# Reshaping an antibody against a YopX domain protein

The antibody covers a patch of strands and loops where aromatic and aliphatic side chains lie among charged and polar ones. This surface belongs to a YopX protein domain-containing protein from Weeksellaceae. All structures and binding effects described here come from computation, and none is an experimental result.

Target sequence: MKTIGYYRLRNKNKVEGFAKEIDGVTYFKGYNEFSWHENALQFDTIDIGIDILDKRNRRLFTNDIVLYKVSKKPFLRTGFVVYEPKLKEFGIVDQQSFHFTPFYVEGLCLFDHDKLEVISHLFTKKEKTK

Starting antibody Fv: VH: QVQLVQSGAEVKKPGASVKVSCKGSGYTSSLDGSHWVRQAPGQRLEWIGEILLYLGLTRYNQKFKGRVTLTVDISASTAYMELSSLRSEDTAVYYCARSSGEHRAMEIWGQGTLVTVSS VL: DVVMTQSPLSLPVTPGEPASISCRSSQSLVNDDGNNKLNWYLQKPGQSPQLLIYGASNRFSGVPDRFSGSGSGTDFTLKISRVEAEDVGVYYCMQGLQGPETFGQGTKVEIK

Residues are numbered sequentially along each chain, without an antibody numbering scheme. At the start, CDR-H1 meets target Glu84, CDR-H2 and CDR-H3 converge on target Phe98, and CDR-L1 reaches target Lys73, Arg77 and His99. Each mutant is built from and compared with the working design, the best sequence so far.

## Mutant 1

Heavy-chain Ser29Tyr/Leu57Ile with light-chain Glu101Asp scores far above the starting antibody and becomes the working design.

Heavy-chain Ser29 hydrogen-bonds to target Glu84, whereas the tyrosine bonds to the backbone of target Tyr83 and rests against Tyr83 and Pro85. Heavy-chain Ile57 keeps leucine's hydrophobic partners, target Phe80, Phe98 and Leu122. Light-chain residue 101 has no lasting contact in either form. The antibody also shifts: heavy-chain Ser30 loses its hydrogen bonds, while heavy-chain Asp32 gains a salt bridge to target Lys86. No single mutation can take the credit.

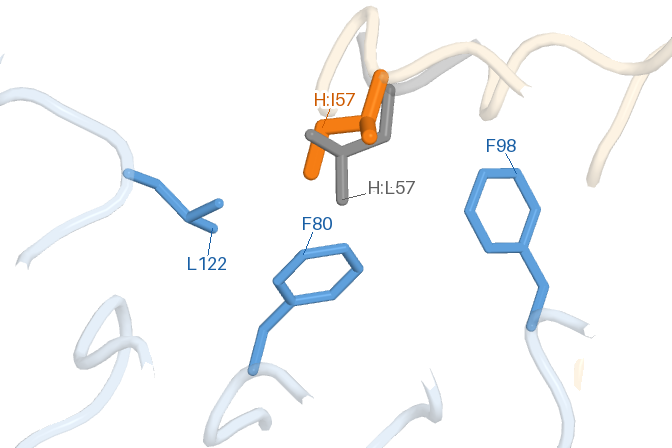
Heavy-chain Leu57Ile, with the old side chain in gray, the new one in orange and target Phe80, Phe98 and Leu122 in blue. Dashes in these pictures mark polar contacts in a single prediction; some don't hold up in repeat predictions, and the text doesn't count them.

## Mutant 2

Heavy-chain Leu31His/Asp32Ser with light-chain Gly96Phe brings a large predicted loss.

In the working design, heavy-chain Leu31 lies against target Val82 and Glu84, heavy-chain Asp32 pairs with target Lys86, and the light-chain Gly96 backbone bonds to target His99. Losing a hydrophobic side chain and a charge while adding bulk could disturb all three sites, but the mutant cannot be placed reliably on the target.

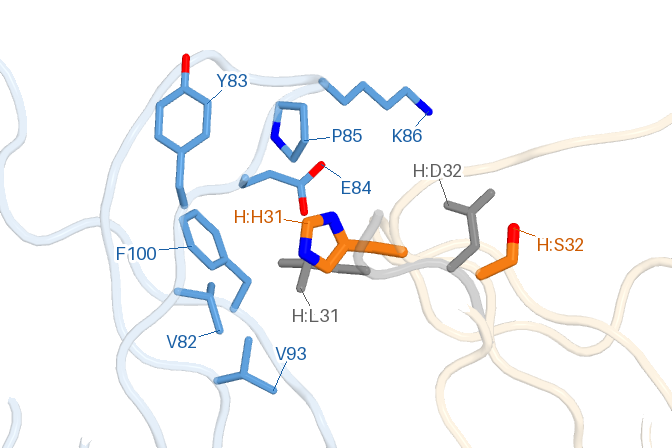
Heavy-chain Leu31His/Asp32Ser near target Val82, Glu84, Lys86 and Phe100.

## Mutant 3

Heavy-chain Tyr29Leu/Arg59Asn with light-chain Leu97Tyr ranks far lower than the working design.

Leucine lacks the hydroxyl that heavy-chain Tyr29 can offer target Tyr83, and asparagine may be too short to match heavy-chain Arg59 against target Ser97 and Phe98. Light-chain Leu97 has little contact to lose. With no dependable model of the new complex, these explanations remain inferences.

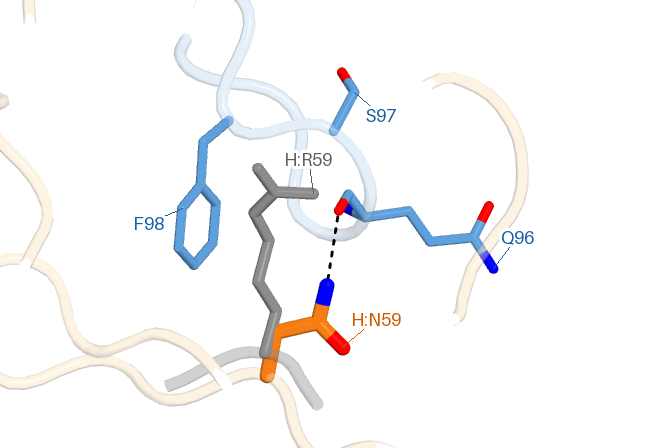
Heavy-chain Arg59Asn beside target Gln96, Ser97 and Phe98.

## Mutant 4

Heavy-chain Gly101Asn/Arg104Val with light-chain Leu97Thr is expected to be a weaker binder, so mutant 1 remains the working design.

Heavy-chain Arg104 lies against target Phe98 and His99, while the shorter valine only grazes His99. The other two positions stay marginal. The antibody shifts, and light-chain Asp32 loses its salt bridge to target Arg77. A new one between light-chain Asp33 and target Lys73 apparently does not compensate.

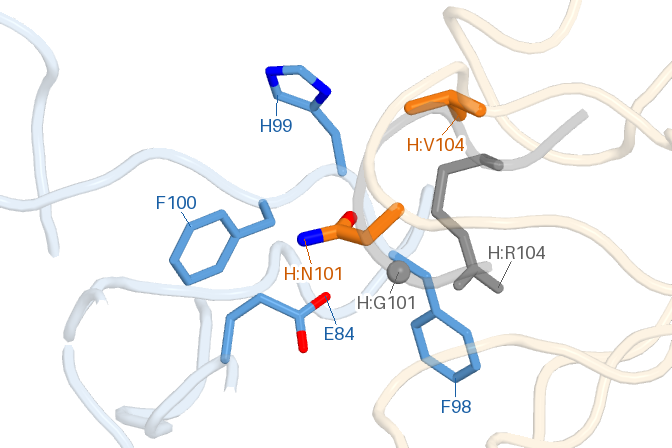
Heavy-chain Gly101Asn/Arg104Val with target Glu84, Phe98, His99 and Phe100.

## Mutant 5

Heavy-chain Tyr29Ser/Gly101Arg/His103Arg is predicted to improve binding, and all three mutations enter the working design.

Where glycine only skims target Glu84, heavy-chain Arg101 forms a salt bridge with it and also presses against target Leu87 and Phe100. Arginine suits such a site, offering a long stalk to the hydrophobic residues and a positive tip to the acid. Heavy-chain Ser29 and Ser30 both bond to target Glu84 again, while heavy-chain Arg103 finds no steady partner. Elsewhere, heavy-chain Arg104 and light-chain Asn31 gain hydrogen bonds to the target's Ser97 backbone and His99, respectively, and the salt bridge to target Lys86 disappears. Heavy-chain Arg101 is a plausible contributor, though it is not tested alone.

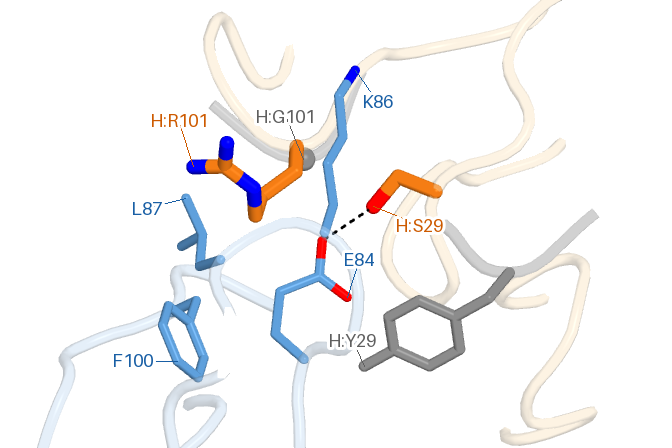
Heavy-chain Tyr29Ser/Gly101Arg near target Glu84, Lys86, Leu87 and Phe100, with the old antibody overlaid on the new pose.

## Mutant 6

Heavy-chain Glu50His/Leu52Ile/Arg104Tyr scores far below the new working design.

All three original residues contact target Phe98, and heavy-chain Leu52 also touches target Phe80. Adding two rings and moving a branch point may spoil the fit around these phenylalanines, although the mutant's placement is too uncertain to show it.

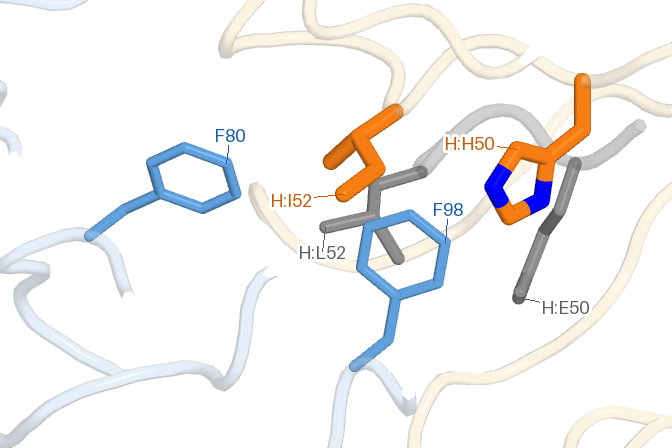
Heavy-chain Glu50His/Leu52Ile beside target Phe80 and Phe98.

## Mutant 7

Heavy-chain Leu31Lys/Arg101Gly with light-chain Asp32Trp is predicted to impair binding severely.

Heavy-chain Lys31 keeps leucine's partners, but heavy-chain Gly101 gives up the salt bridge and packing of arginine. Light-chain Asp32 pairs with target Arg77 and touches Val70 and Lys73. The tryptophan instead bonds to target Thr101 and lies against Pro102, Val105 and Leu110. This new hydrophobic contact does not rescue a mutant missing both charge pairs.

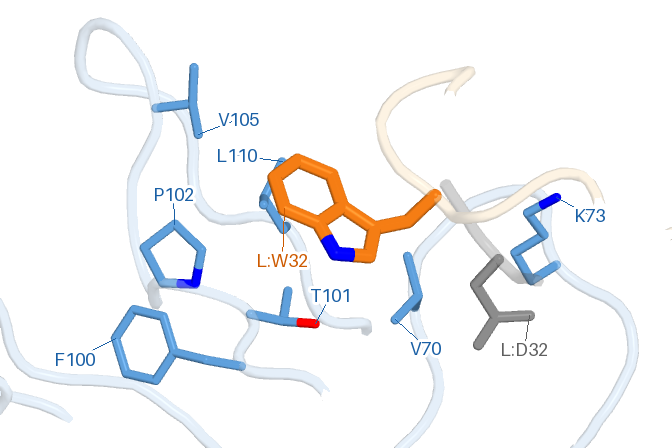
Light-chain Asp32Trp among target Val70, Lys73, Thr101, Pro102, Val105 and Leu110.

## Mutant 8

Heavy-chain Arg59Asn with light-chain Asp32Gln/Gln98Ser ranks far lower.

In the working design, heavy-chain Arg59 runs along target Gln96, Ser97 and Phe98 and bonds to the Gln96 backbone. Asparagine has less reach, and neutral light-chain Gln32 cannot form a salt bridge with target Arg77. Light-chain Gln98 is peripheral, making the other two mutations likelier causes, but no reliable bound arrangement emerges.

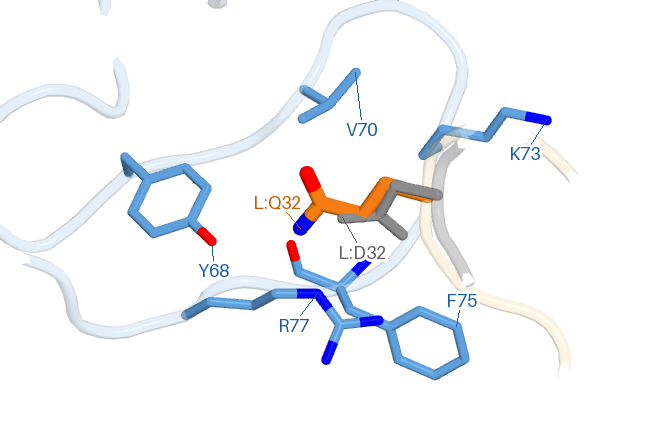
Light-chain Asp32Gln near target Val70, Lys73 and Arg77, with the mutant overlaid on the working design's pose.

## Mutant 9

For heavy-chain Ser30Glu/Leu52Thr with light-chain Leu97Pro, the predicted loss is large.

Heavy-chain Glu30 puts a negative charge where serine bonds to the acidic target Glu84. Heavy-chain Thr52 offers less hydrophobic surface to target Phe80 and Phe98, and proline could bend CDR-L3. Any of these might matter, since the new contacts cannot be established.

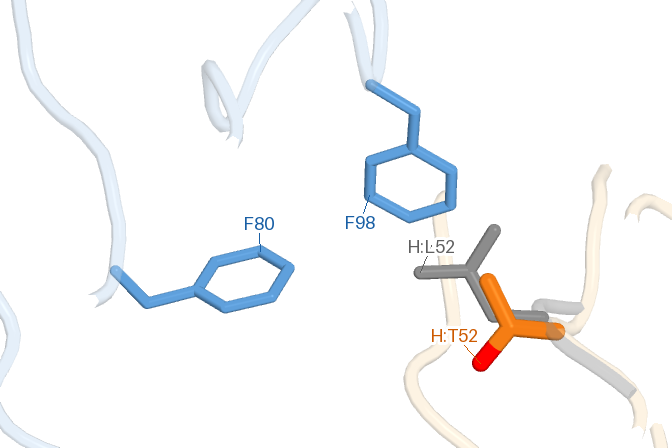
Heavy-chain Leu52Thr beside target Phe80 and Phe98, with the mutant superimposed on the working design's pose.

## Mutant 10

Heavy-chain Arg101Val with light-chain Asp33Tyr/Gly96Ser scores below the working design.

Heavy-chain Val101 loses the salt bridge and only brushes target Glu84, Lys86 and Phe100. Light-chain Tyr33 turns a marginal position into one that contacts target Val70 and His99 and bonds to Thr101, while light-chain Ser96 stays peripheral. Heavy-chain Asp32 and Glu102 gain salt bridges to target Lys86, but hydrogen bonds elsewhere disappear. The added contacts may partly cushion the loss of arginine.

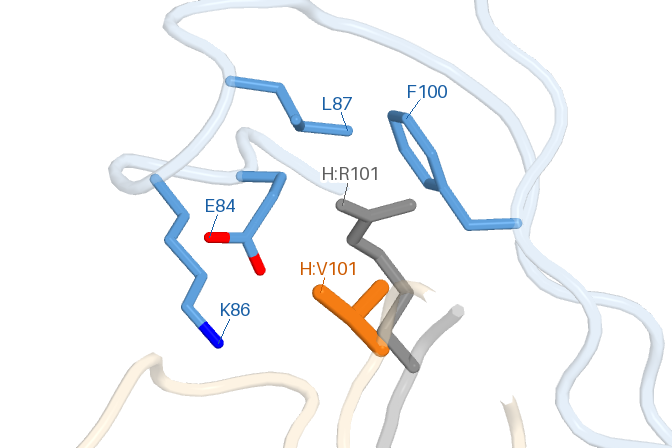
Heavy-chain Arg101Val with target Glu84, Lys86, Leu87 and Phe100.

## Mutant 11

Heavy-chain Arg101Tyr/Arg104Lys with light-chain Gly96Tyr is expected to be a much weaker binder.

Heavy-chain Tyr101 still rests on target Leu87 and Phe100 but no longer engages Glu84. Heavy-chain Lys104 keeps its charge, yet loses the bond to the target's Ser97 backbone and most contact with Phe98. Light-chain Tyr96, like glycine, hardly meets the target. This suggests that packing alone at heavy-chain 101, or charge alone at heavy-chain 104, is insufficient.

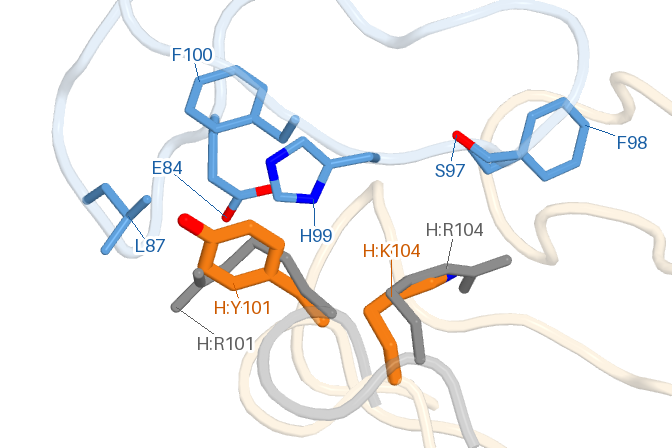
Heavy-chain Arg101Tyr/Arg104Lys among target Glu84, Leu87, Ser97, Phe98 and Phe100.

## Mutant 12

Heavy-chain Leu31Trp/Arg59Glu with light-chain Asp32Glu scores far below the working design.

Tryptophan may crowd the place where heavy-chain Leu31 meets target Glu84, Val93 and Phe100. Heavy-chain Glu59 cannot donate arginine's hydrogen bond, and light-chain Glu32 keeps the charge facing target Arg77 but lengthens the side chain. The modelled complex is too doubtful to separate these effects.

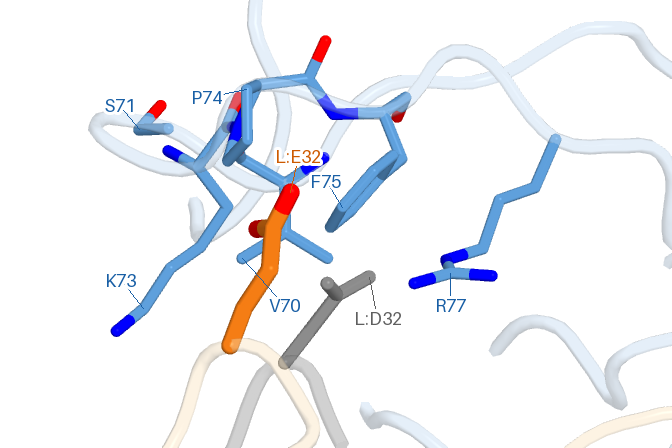
Light-chain Asp32Glu near target Val70, Lys73 and Arg77, with the mutant placed on the working design's pose.

## Mutant 13

Heavy-chain Arg59Tyr/Arg104Lys with light-chain Leu97Tyr gives a large predicted loss.

Both heavy-chain arginines touch target Phe98 and bond to the nearby backbone, while light-chain Leu97 sits at the fringe. Tyrosine and lysine may be unable to combine those roles, though there is no trustworthy structure to confirm it.

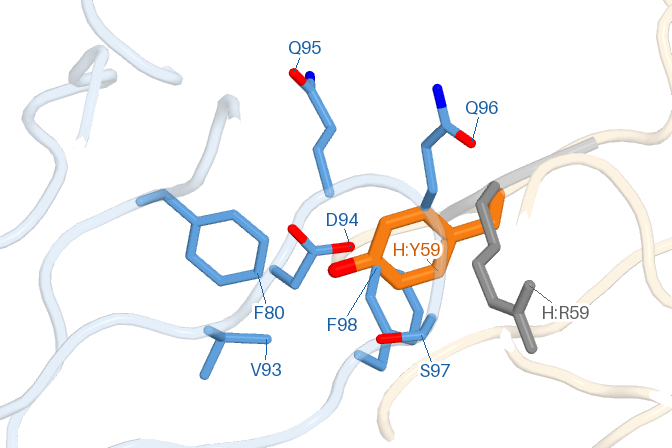
Heavy-chain Arg59Tyr beside target Gln96, Ser97 and Phe98, with the mutant overlaid on the working design's pose.

## Mutant 14

Heavy-chain Ser29His/Arg59Gln with light-chain Leu97Thr ranks far lower.

Histidine may not reproduce the bond from heavy-chain Ser29 to target Glu84. Glutamine can donate hydrogen bonds, but it has less length to lay along target Gln96 to Phe98. How this mutant would sit remains unresolved.

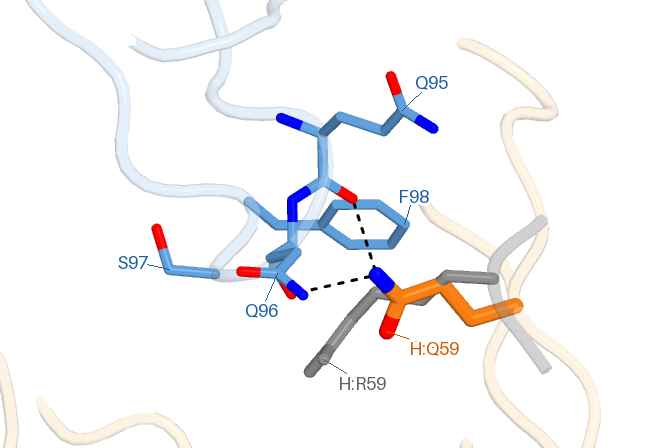
Heavy-chain Arg59Gln with target Gln95, Gln96, Ser97 and Phe98.

## Mutant 15

Heavy-chain Leu52Met/Ile57Val/Arg59Tyr is predicted to impair binding greatly.

All three original side chains meet target Phe98. Methionine and valine remain hydrophobic but change the shape presented to target Phe80 and Phe98. Like every mutant replacing heavy-chain Arg59, this one lacks a convincing bound model, so the two milder mutations cannot be judged separately.

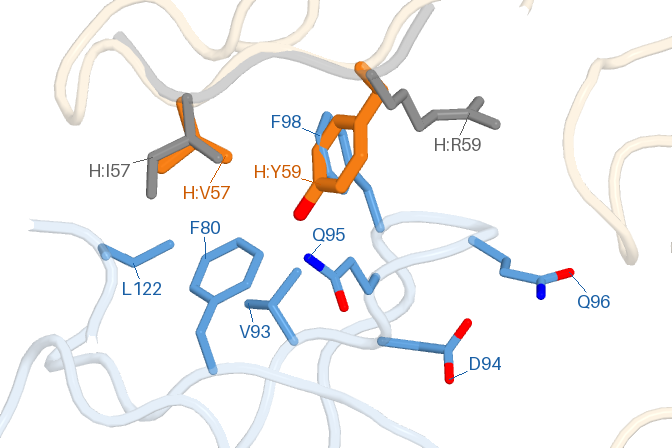
Heavy-chain Ile57Val/Arg59Tyr near target Phe80, Gln96, Phe98 and Leu122, with the mutant superimposed on the working design's pose.

## The final design

Mutant 5 is the best overall and ranks far higher than the start, with moderate confidence in its predicted interface. It carries heavy-chain Leu57Ile/Gly101Arg/His103Arg and light-chain Glu101Asp, with heavy-chain position 29 back to serine.

Final sequence: VH: QVQLVQSGAEVKKPGASVKVSCKGSGYTSSLDGSHWVRQAPGQRLEWIGEILLYLGITRYNQKFKGRVTLTVDISASTAYMELSSLRSEDTAVYYCARSSRERRAMEIWGQGTLVTVSS VL: DVVMTQSPLSLPVTPGEPASISCRSSQSLVNDDGNNKLNWYLQKPGQSPQLLIYGASNRFSGVPDRFSGSGSGTDFTLKISRVEAEDVGVYYCMQGLQGPDTFGQGTKVEIK

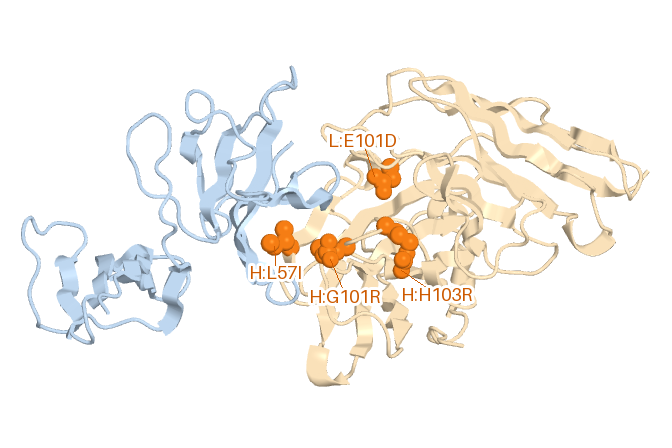
The final complex, with the target in pale blue, the antibody in pale orange and side chains that differ from the start as orange spheres.

## What this target wants

Because the mutations come in groups, each positional preference is an inference.

Around target Glu84, the predictions favor small hydrogen-bond donors at heavy-chain 29 and 30, leucine at heavy-chain 31, and an arginine at heavy-chain 101 that supplies both charge and packing. Around target Phe80 and Phe98, they favor the aliphatic heavy-chain Leu52 and Ile57, with heavy-chain Arg59 and Arg104 touching Phe98 while bonding to the neighboring backbone. They also favor a short acid at light-chain 32 facing target Arg77, alongside light-chain Asn31 bonding to target His99.

The predictions argue against replacing those three arginines, reshaping heavy-chain Leu52, or trading the salt bridges to target Glu84 and Arg77 for aromatic packing.